# An antibody Fv against a Burkholderia AlpA family protein

The target is an AlpA family phage regulatory protein from Burkholderia, or possibly one domain of it.

Target sequence: MSTTTERLLRLPTVLGMVGLGKTTIYDMMKEGSFPKPRRVRNLSLWAETEVQAWIRSITLRETSTAQ

The site spans two helical stretches, the loops following them and a neighbouring strand, mixing charged side chains with hydrophobic ones. The binder is an antibody Fv of 239 residues, numbered sequentially along each chain.

Starting design: VH: QVQLVQSGAEVKKPGSSVKVSCKASGGKFSKLIIGWVRQAPGQGLEWVGSVLALLDAVNYARKFQGRVTITADKSSNIAYMELTSLRFEDTAVYYCARVIVEPSEDPGDEGSLILDVWGQGTTVTVSS VL: QSALTQPPSASGSPGQSVTISCTGTYNDNERYLSVSWYQQHAGKVPKLMIFEDNRRASGVPDRFSGSKSGNTASLTVSGLQAEDEADYYCSSVAVSTRQIVFGGGTKLTVL

The predicted pose of the binder on its target:
Amino acid sequence: MSTTTERLLRLPTVLGMVGLGKTTIYDMMKEGSFPKPRRVRNLSLWAETEVQAWIRSITLRETSTAQ
Amino acid sequence: QVQLVQSGAEVKKPGSSVKVSCKASGGKFSKLIIGWVRQAPGQGLEWVGSVLALLDAVNYARKFQGRVTITADKSSNIAYMELTSLRFEDTAVYYCARVIVEPSEDPGDEGSLILDVWGQGTTVTVSS
Amino acid sequence: QSALTQPPSASGSPGQSVTISCTGTYNDNERYLSVSWYQQHAGKVPKLMIFEDNRRASGVPDRFSGSKSGNTASLTVSGLQAEDEADYYCSSVAVSTRQIVFGGGTKLTVL
């Protein structure tokens, strides 16, 4: 197991990683389908590991990419 | 408050297909993950798969890969699970549920998945 | 067949404590994430009781508690009551596939 430092991400970085808009991500968080940030000194920060896990869940699909 | 209401009981013959519906209300359907869990008589819970409606992104349990199709119709707020080539052992109650991505408190760990809202279940009986 | 192993049954007398184990939260081939617990009364739909190993879902009495140590998660029901008689399932997620997995279930009997 490699040892790496966990990165905490601000919203613009998260949006760029997933290719979705701010309103979509916040709606998904409200409905539970996207990882929520933690609050650190009044900042909303996402754990990179959680965002990458969400991306991995999406990319496990096999049958819908033909279109 | 999200609520999930499922279609009624089905009796099917071996080799046929069944399509169970799960209508969601009280939330933004396109932003939900709808999962499917089954339970054979006297047996435990078994994961079938899920769909994120927004992207039509599915994740199927390997046991069901090739026989299951999970879809979401954003215009009607209905998710579907279709299981083909039915066998006697597919007799079960099929539940839909909302999948929640939970936070992780540990640095470097990813959050898990939980099922917080469940439909009432649809009994599927495979019989000759 | 589940990678998460639960005893098939457990029992206790009213007022006592019962602990249900869920073993196999990692092995050489797979790691599982935080554990949740579901209660299912006979003929009813499952209900989420515990998530994130030890957090109670809304409306769940504080006599239900969860913990995890090493390879084993535990659900403890203290002050056992007749209505606690139900099947209990642990659940987690396989890291490699992000697939939900359930334990085989434990039938809790209140004597």

All structures and changes in binding described here come from computation, not measurement. Each mutant is made from, and compared with, the best design so far, called the parent.

## CDR-H1 and the CDR3 loops

The first mutant is heavy-chain K28T/G111S. K28 lies against target D27 and E31, forming a salt bridge with D27, while G111 grazes target E50. The pair is predicted to bind worse and is dropped. T28 keeps the packing and backbone hydrogen bond with E31 but loses D27, and S111 only brushes target P35 and E50. Either the lost charge pair or the lost glycine flexibility could be responsible.

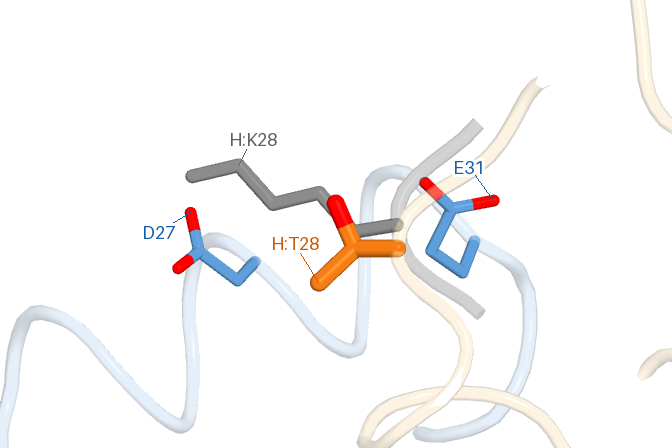
Heavy-chain K28T beside target D27 and E31, with the old side chain gray, the new one orange and target residues blue. The close-ups each come from a single predicted structure, whose polar contacts are dashed; the text goes by what most predictions agree on, which may be fewer bonds.

Heavy-chain R98Y comes with light-chain R98K. The heavy-chain arginine forms a salt bridge with target E31; the light-chain one rests on target A53 and S57, near the like charge of R56. Predicted affinity falls sharply, and the mutant cannot be placed reliably on the target. Tyrosine cannot replace the charge that pairs with E31, which seems a likelier cause than the conservative switch to lysine.

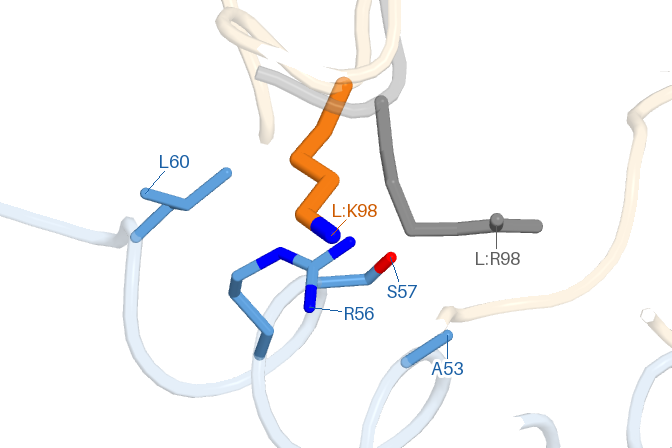
Light-chain R98K, overlaid on the parent's pose, with target A53, R56, S57 and L60.

In heavy-chain I33L/V101Q, the old I33 touches target S33, and V101 covers target S33 and P35 while bonding backbone to backbone with G32. This mutant is predicted to bind much worse, with no dependable binding mode. A compact, β-branched residue may suit this loop better than a long polar glutamine, although both replacements remove β-branching.

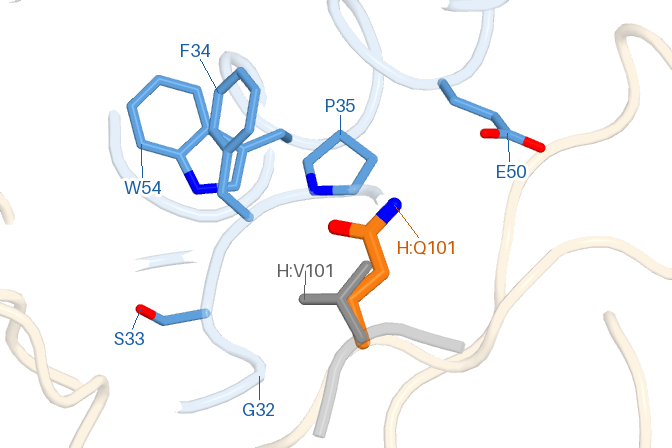
Heavy-chain V101Q with target G32, S33, F34, P35, E50 and W54.

## CDR-H2 and its neighbours

Heavy-chain K28T/V58L again changes the lysine paired with target D27, along with a CDR-H2 valine that has no stable target contact. Predicted affinity is essentially unchanged, and the parent stays. T28 again holds only target E31, L58 brushes target R61 and S64, and heavy-chain Y60 now meets S64. Either the D27 salt bridge is worth little, pointing to G111S in the first mutant, or the new contacts offset its loss.

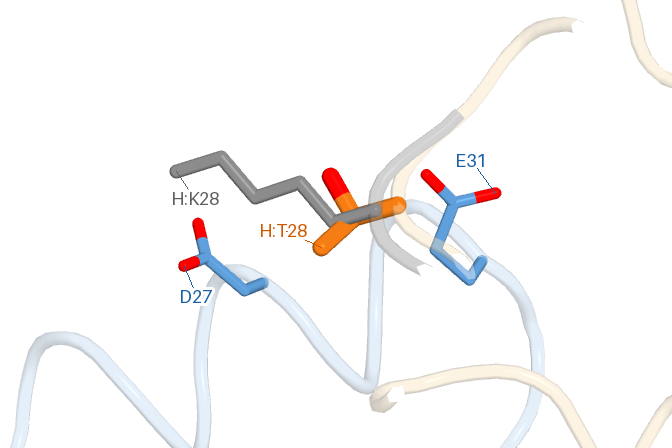
Heavy-chain K28T with target D27 and E31.

Heavy-chain G27P/L54V alters two residues at the rim: G27 just reaches target E31, and L54 skims target T24 and M28. The replacements are predicted to destabilize the complex strongly. V54 finds target L20, but P27 makes no lasting contact, and E31 loses both its backbone hydrogen bond with heavy-chain K28 and its packing with heavy-chain K31. Proline may force CDR-H1 out of the shape that fits E31.

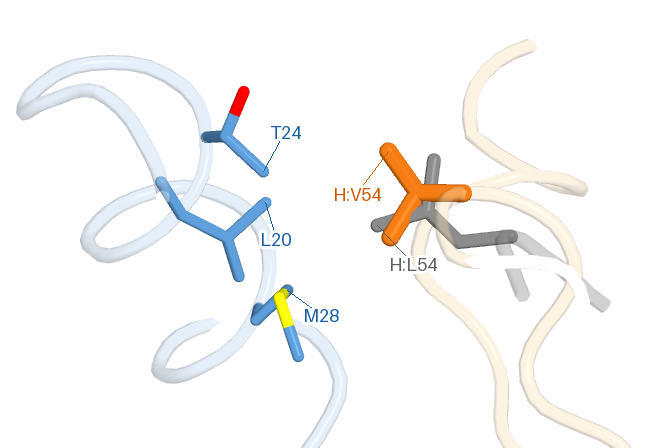
Heavy-chain L54V with target L20, T24 and M28.

Heavy-chain A57D/N59F changes an alanine that sits on target I58 and an asparagine in glancing contact with target L60. Predicted affinity drops steeply, and no trustworthy pose emerges. Aspartate would put a charge against a hydrophobic side chain, and phenylalanine may need more room than is available.

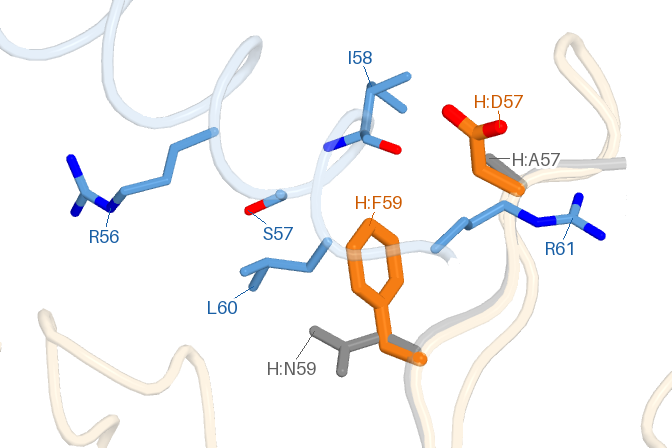
Heavy-chain N59F and A57D, overlaid on the parent's pose, with target R56, S57, I58, L60 and R61.

## CDR-H1, CDR-H2 and the light chain

Heavy-chain L32M is paired with light-chain V95L. L32 leans on target E31, and V95 shares a backbone hydrogen bond with target R56. The mutant is predicted to bind better and becomes the parent. M32 still leans on E31, while L95 touches R56 only lightly in this model. Flexible methionine may fit the glutamate more comfortably, but the contacts do not explain the gain.

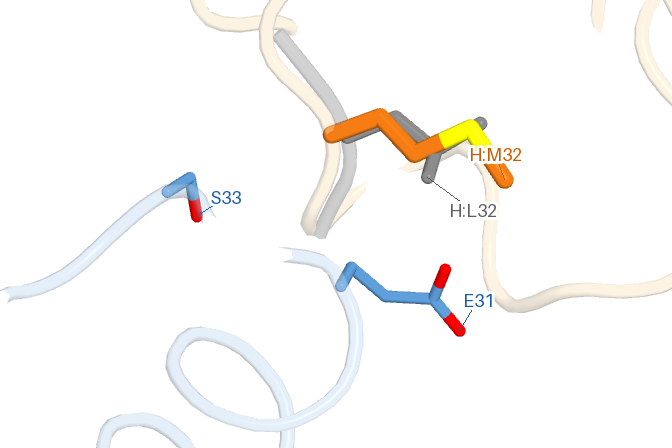
Heavy-chain L32M with target E31 and S33.

Next is heavy-chain L52H/V101Y, where L52 packs against target M28 and V101 lies along target G32, S33 and P35. The prediction is for much worse binding, with no settled placement. Histidine brings polarity to a hydrophobic contact, and tyrosine may be too large for the close backbone approach to G32.

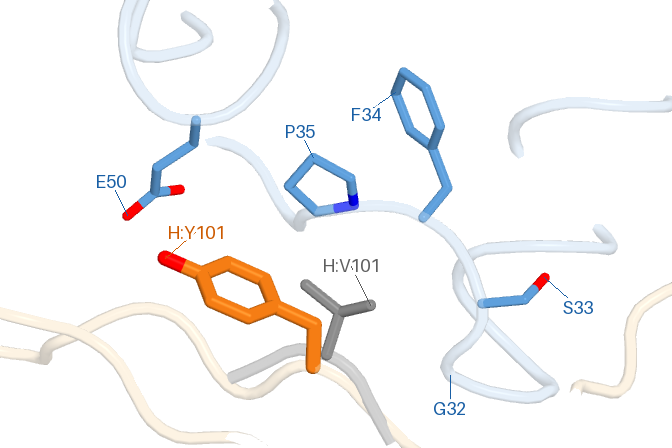
Heavy-chain V101Y, overlaid on the parent's pose, with target G32, S33, F34, P35 and E50.

Heavy-chain L55Y comes with light-chain R31F. L55 lightly contacts target W54 and I58, whereas R31 has no consistent partner on the target. Predicted affinity falls a long way, and the pose becomes uncertain. Tyrosine might crowd the hydrophobic patch, but such sparse original contacts leave the cause unclear.

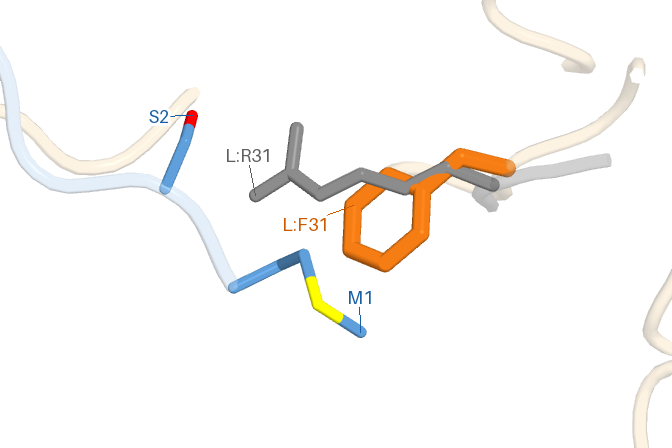
Light-chain R31F, overlaid on the parent's pose, with target M1 and S2.

Heavy-chain D56Y/S104Q involves two small polar residues. D56 bonds backbone to backbone with target S64, and S104 has backbone hydrogen bonds with target R38 and E50. The pair is predicted to destabilize the complex severely, leaving no reliable model of it. Such bonds require close approach, which larger side chains may obstruct.

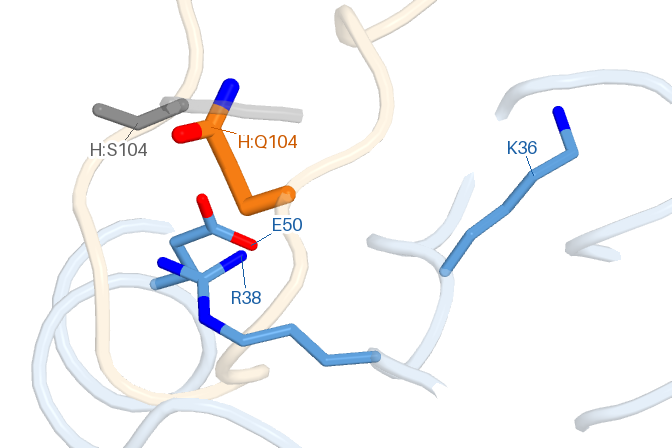
Heavy-chain S104Q, overlaid on the parent's pose, with target K36, R38 and E50.

In heavy-chain M32L/L52F, the methionine against target E31 reverts to leucine, and the leucine against target M28 becomes aromatic. The mutant is predicted to bind far worse and has no convincing pose. Since the starting design accommodates L32, suspicion falls mainly on F52. Taken with the histidine mutant, this suggests that a ring fits poorly beside M28.

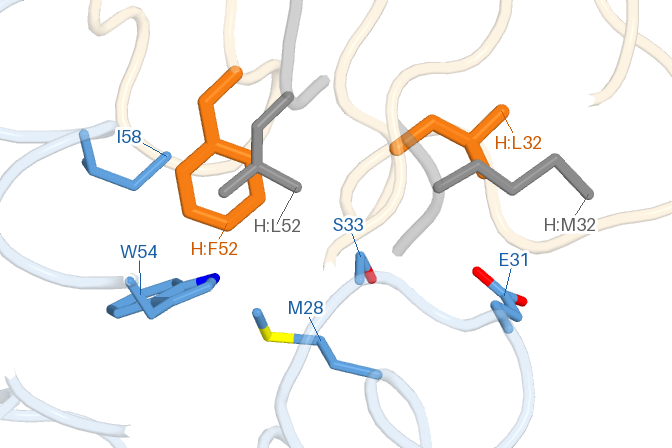
Heavy-chain L52F and M32L with target M28, E31, S33, W54 and I58.

Heavy-chain K31F/V58T changes a lysine that stretches across target T24, D27, M28 and E31 and pairs with the charge of D27, plus a valine now brushing target R61 and E62. Predicted affinity rises, and both replacements are carried forward. F31 covers the same helical face and keeps the backbone hydrogen bond with target S33. Its salt bridge is gone, and heavy-chain K28 no longer packs against D27, but T58 gains a hydrogen bond to R61. A broad ring may cover the helix better than lysine does, though the new hydrogen bond could equally account for the gain.

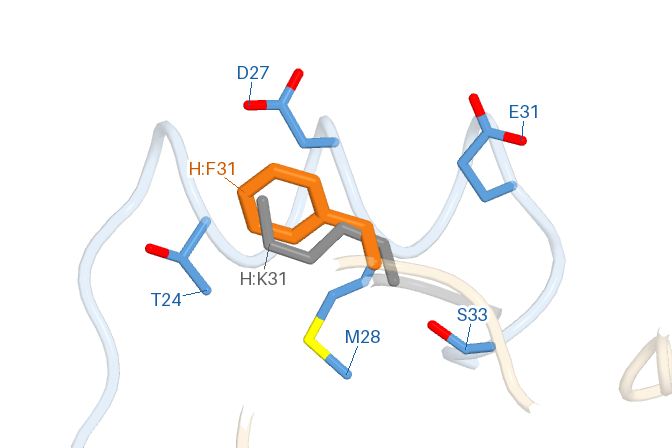
Heavy-chain K31F with target T24, D27, M28, E31 and S33.

## The target's loops and helical faces

Heavy-chain I33V/S104V shortens the isoleucine on target S33 and replaces the serine bonded to target R38 and E50. A large fall in affinity is predicted. Both valines keep those contacts, yet heavy-chain V101 leaves S33, light-chain L95 loses the backbone hydrogen bond it makes with target R56 in the parent, and light-chain R98 loses its hydrogen bond to target S57. Small changes in shape may disturb how the whole Fv sits.

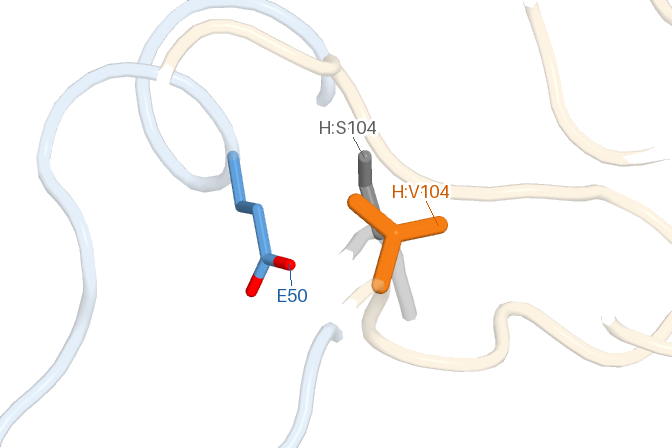
Heavy-chain S104V with target E50.

Heavy-chain F31Y is combined with light-chain R98G. F31 spans target T24, D27, M28 and E31; R98 lies on target A53 and R56, despite the like charge, and hydrogen-bonds to S57. The combination is predicted to destabilize the complex greatly. The Fv shifts: Y31 loses T24, G98 scarcely reaches R56 and S57, and the salt bridge from heavy-chain K28 to D27 breaks. New contacts from heavy-chain L55 and N59 evidently do not compensate. Removing the arginine may take away a support, though the added hydroxyl could also contribute.

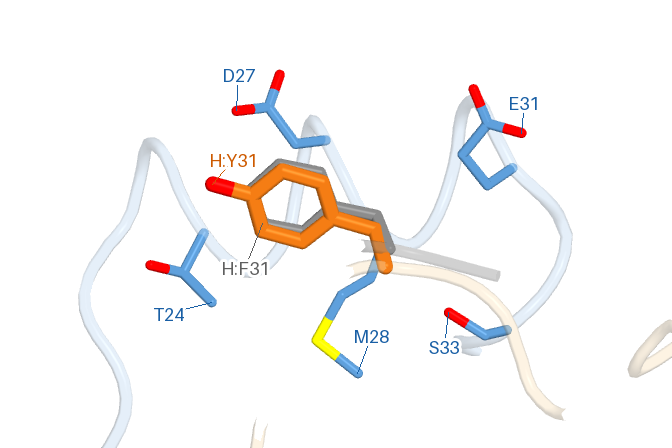
Heavy-chain F31Y with target T24, D27, M28, E31 and S33.

Light-chain L95E/S96A changes the leucine with a backbone hydrogen bond to target R56 and a serine that skims target L60. The mutant is predicted to bind about as well as the parent, which is retained. E95 keeps the bond but forms no salt bridge, A96 grazes R56, and light-chain R98 stops packing against it. A bond involving backbone may explain why such different side chains serve at position 95.

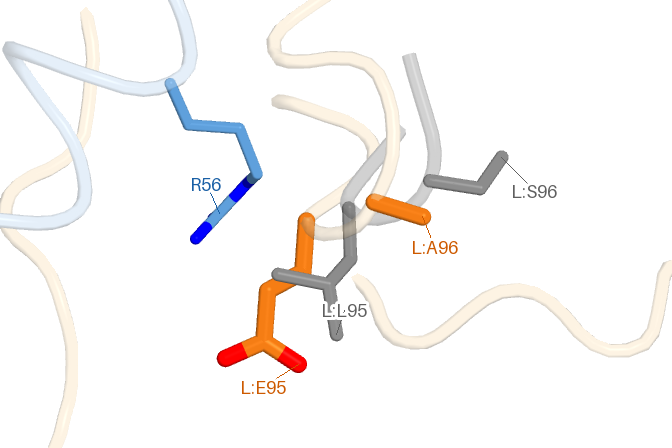
Light-chain L95E and S96A with target R56.

Heavy-chain L55E comes with light-chain L95A. L55 sits at the edge of target L20, W54 and I58, and L95 has its backbone hydrogen bond with target R56. Predicted affinity falls markedly. A95 keeps that bond, while E55 retains only a faint contact with L20. Heavy-chain D109 gains a backbone hydrogen bond with target T49, and light-chain R98 again comes off R56. Since that last change accompanies no net loss in the previous mutant, a charge beside the hydrophobic patch is the likelier problem.

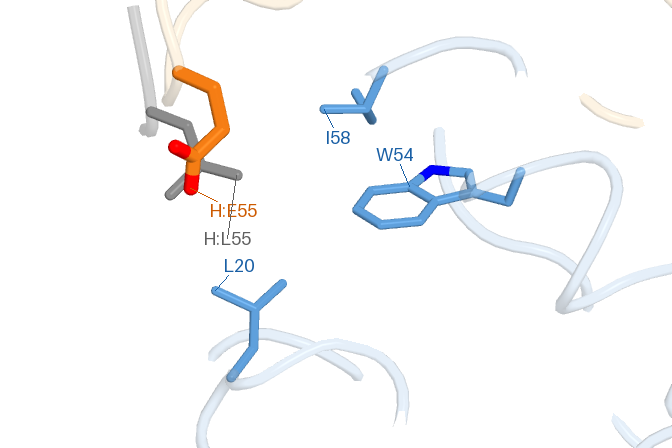
Heavy-chain L55E with target L20, W54 and I58.

## Heavy-chain CDR-H2 and CDR-H3

Heavy-chain S50D/D106Y replaces two residues with no persistent target contact. The pair is predicted to stabilize the complex and becomes the parent. D50 forms a salt bridge with target R61, and heavy-chain A57 trades target I58 for packing and a backbone hydrogen bond with R61. Light-chain R98 leaves target A53 and no longer sits near the charge of R56. Y106 stays clear of the target, so the new charge pair is the most plausible cause, although it is not tested alone.

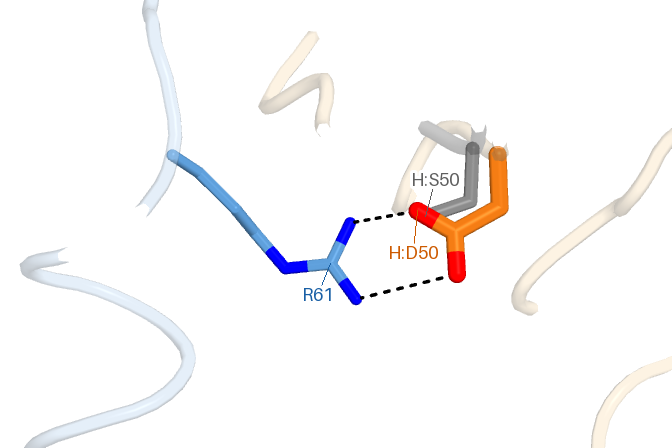
Heavy-chain S50D with target R61.

Heavy-chain A57F/V99D changes the alanine now against target R61 and a valine that just touches target E31 and G32. The mutant is predicted to bind much worse and finds no reliable pose, so it is discarded. Phenylalanine may crowd R61, consistent with the earlier aspartate mutant if position 57 needs to stay small. D99 would also bring a negative charge near E31.

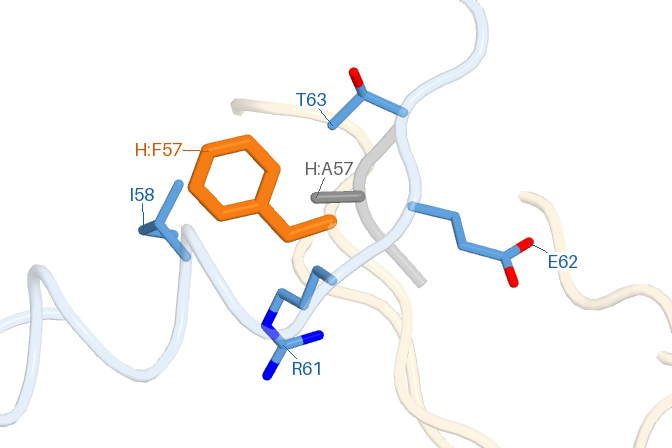
Heavy-chain A57F, overlaid on the parent's pose, with target I58, R61, E62 and T63.

## The assembled interface

The best design carries heavy-chain K31F/L32M/S50D/V58T/D106Y and light-chain V95L. It is predicted to bind far better than the starting design, and its interface is modelled with confidence.

Final design: VH: QVQLVQSGAEVKKPGSSVKVSCKASGGKFSFMIIGWVRQAPGQGLEWVGDVLALLDATNYARKFQGRVTITADKSSNIAYMELTSLRFEDTAVYYCARVIVEPSEYPGDEGSLILDVWGQGTTVTVSS VL: QSALTQPPSASGSPGQSVTISCTGTYNDNERYLSVSWYQQHAGKVPKLMIFEDNRRASGVPDRFSGSKSGNTASLTVSGLQAEDEADYYCSSVALSTRQIVFGGGTKLTVL

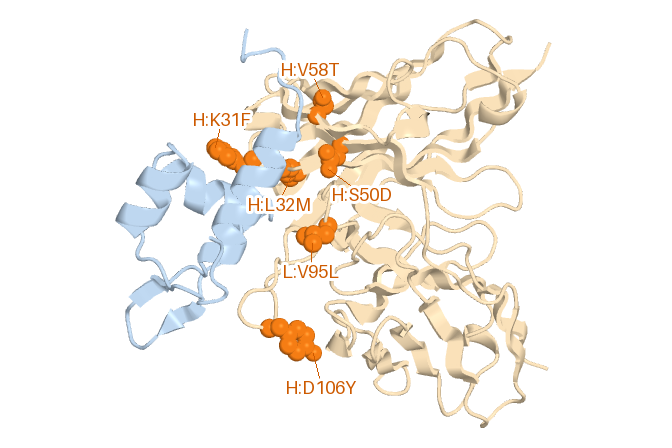
The whole final complex, with the target pale blue, the binder pale orange and side chains that differ from the start shown as orange spheres.

Because every mutant combines two replacements, preferences at single positions remain inferences. On the target helix from T24 to E31, the predictions favor hydrophobic cover from heavy-chain F31, M32 and L52, with positive charge from heavy-chain R98 at E31. Heavy-chain K28 pairs with target D27 but appears more replaceable. Along the target loop from G32 to P35, they favor the branched aliphatic heavy-chain I33, I100 and V101, with a small serine at heavy-chain 104 beside target R38 and E50.

Around target R61 and E62, the predictions favor an acid at heavy-chain 50, alanine at 57 and threonine at 58, which in the final model hydrogen-bonds to the backbone of E62. Heavy-chain L55 supplies an aliphatic contact for target I58. Target R56 pairs with heavy-chain E110 and takes backbone hydrogen bonds with CDR-L3, where light-chain 95 tolerates varied side chains and light-chain R98 rests on target S57 and L60.

The predictions argue against rings at heavy-chain 52, larger residues at heavy-chain 57, 101 and 104, proline at heavy-chain 27, charge beside the target's L20, W54 and I58 patch, and giving up either chain's R98.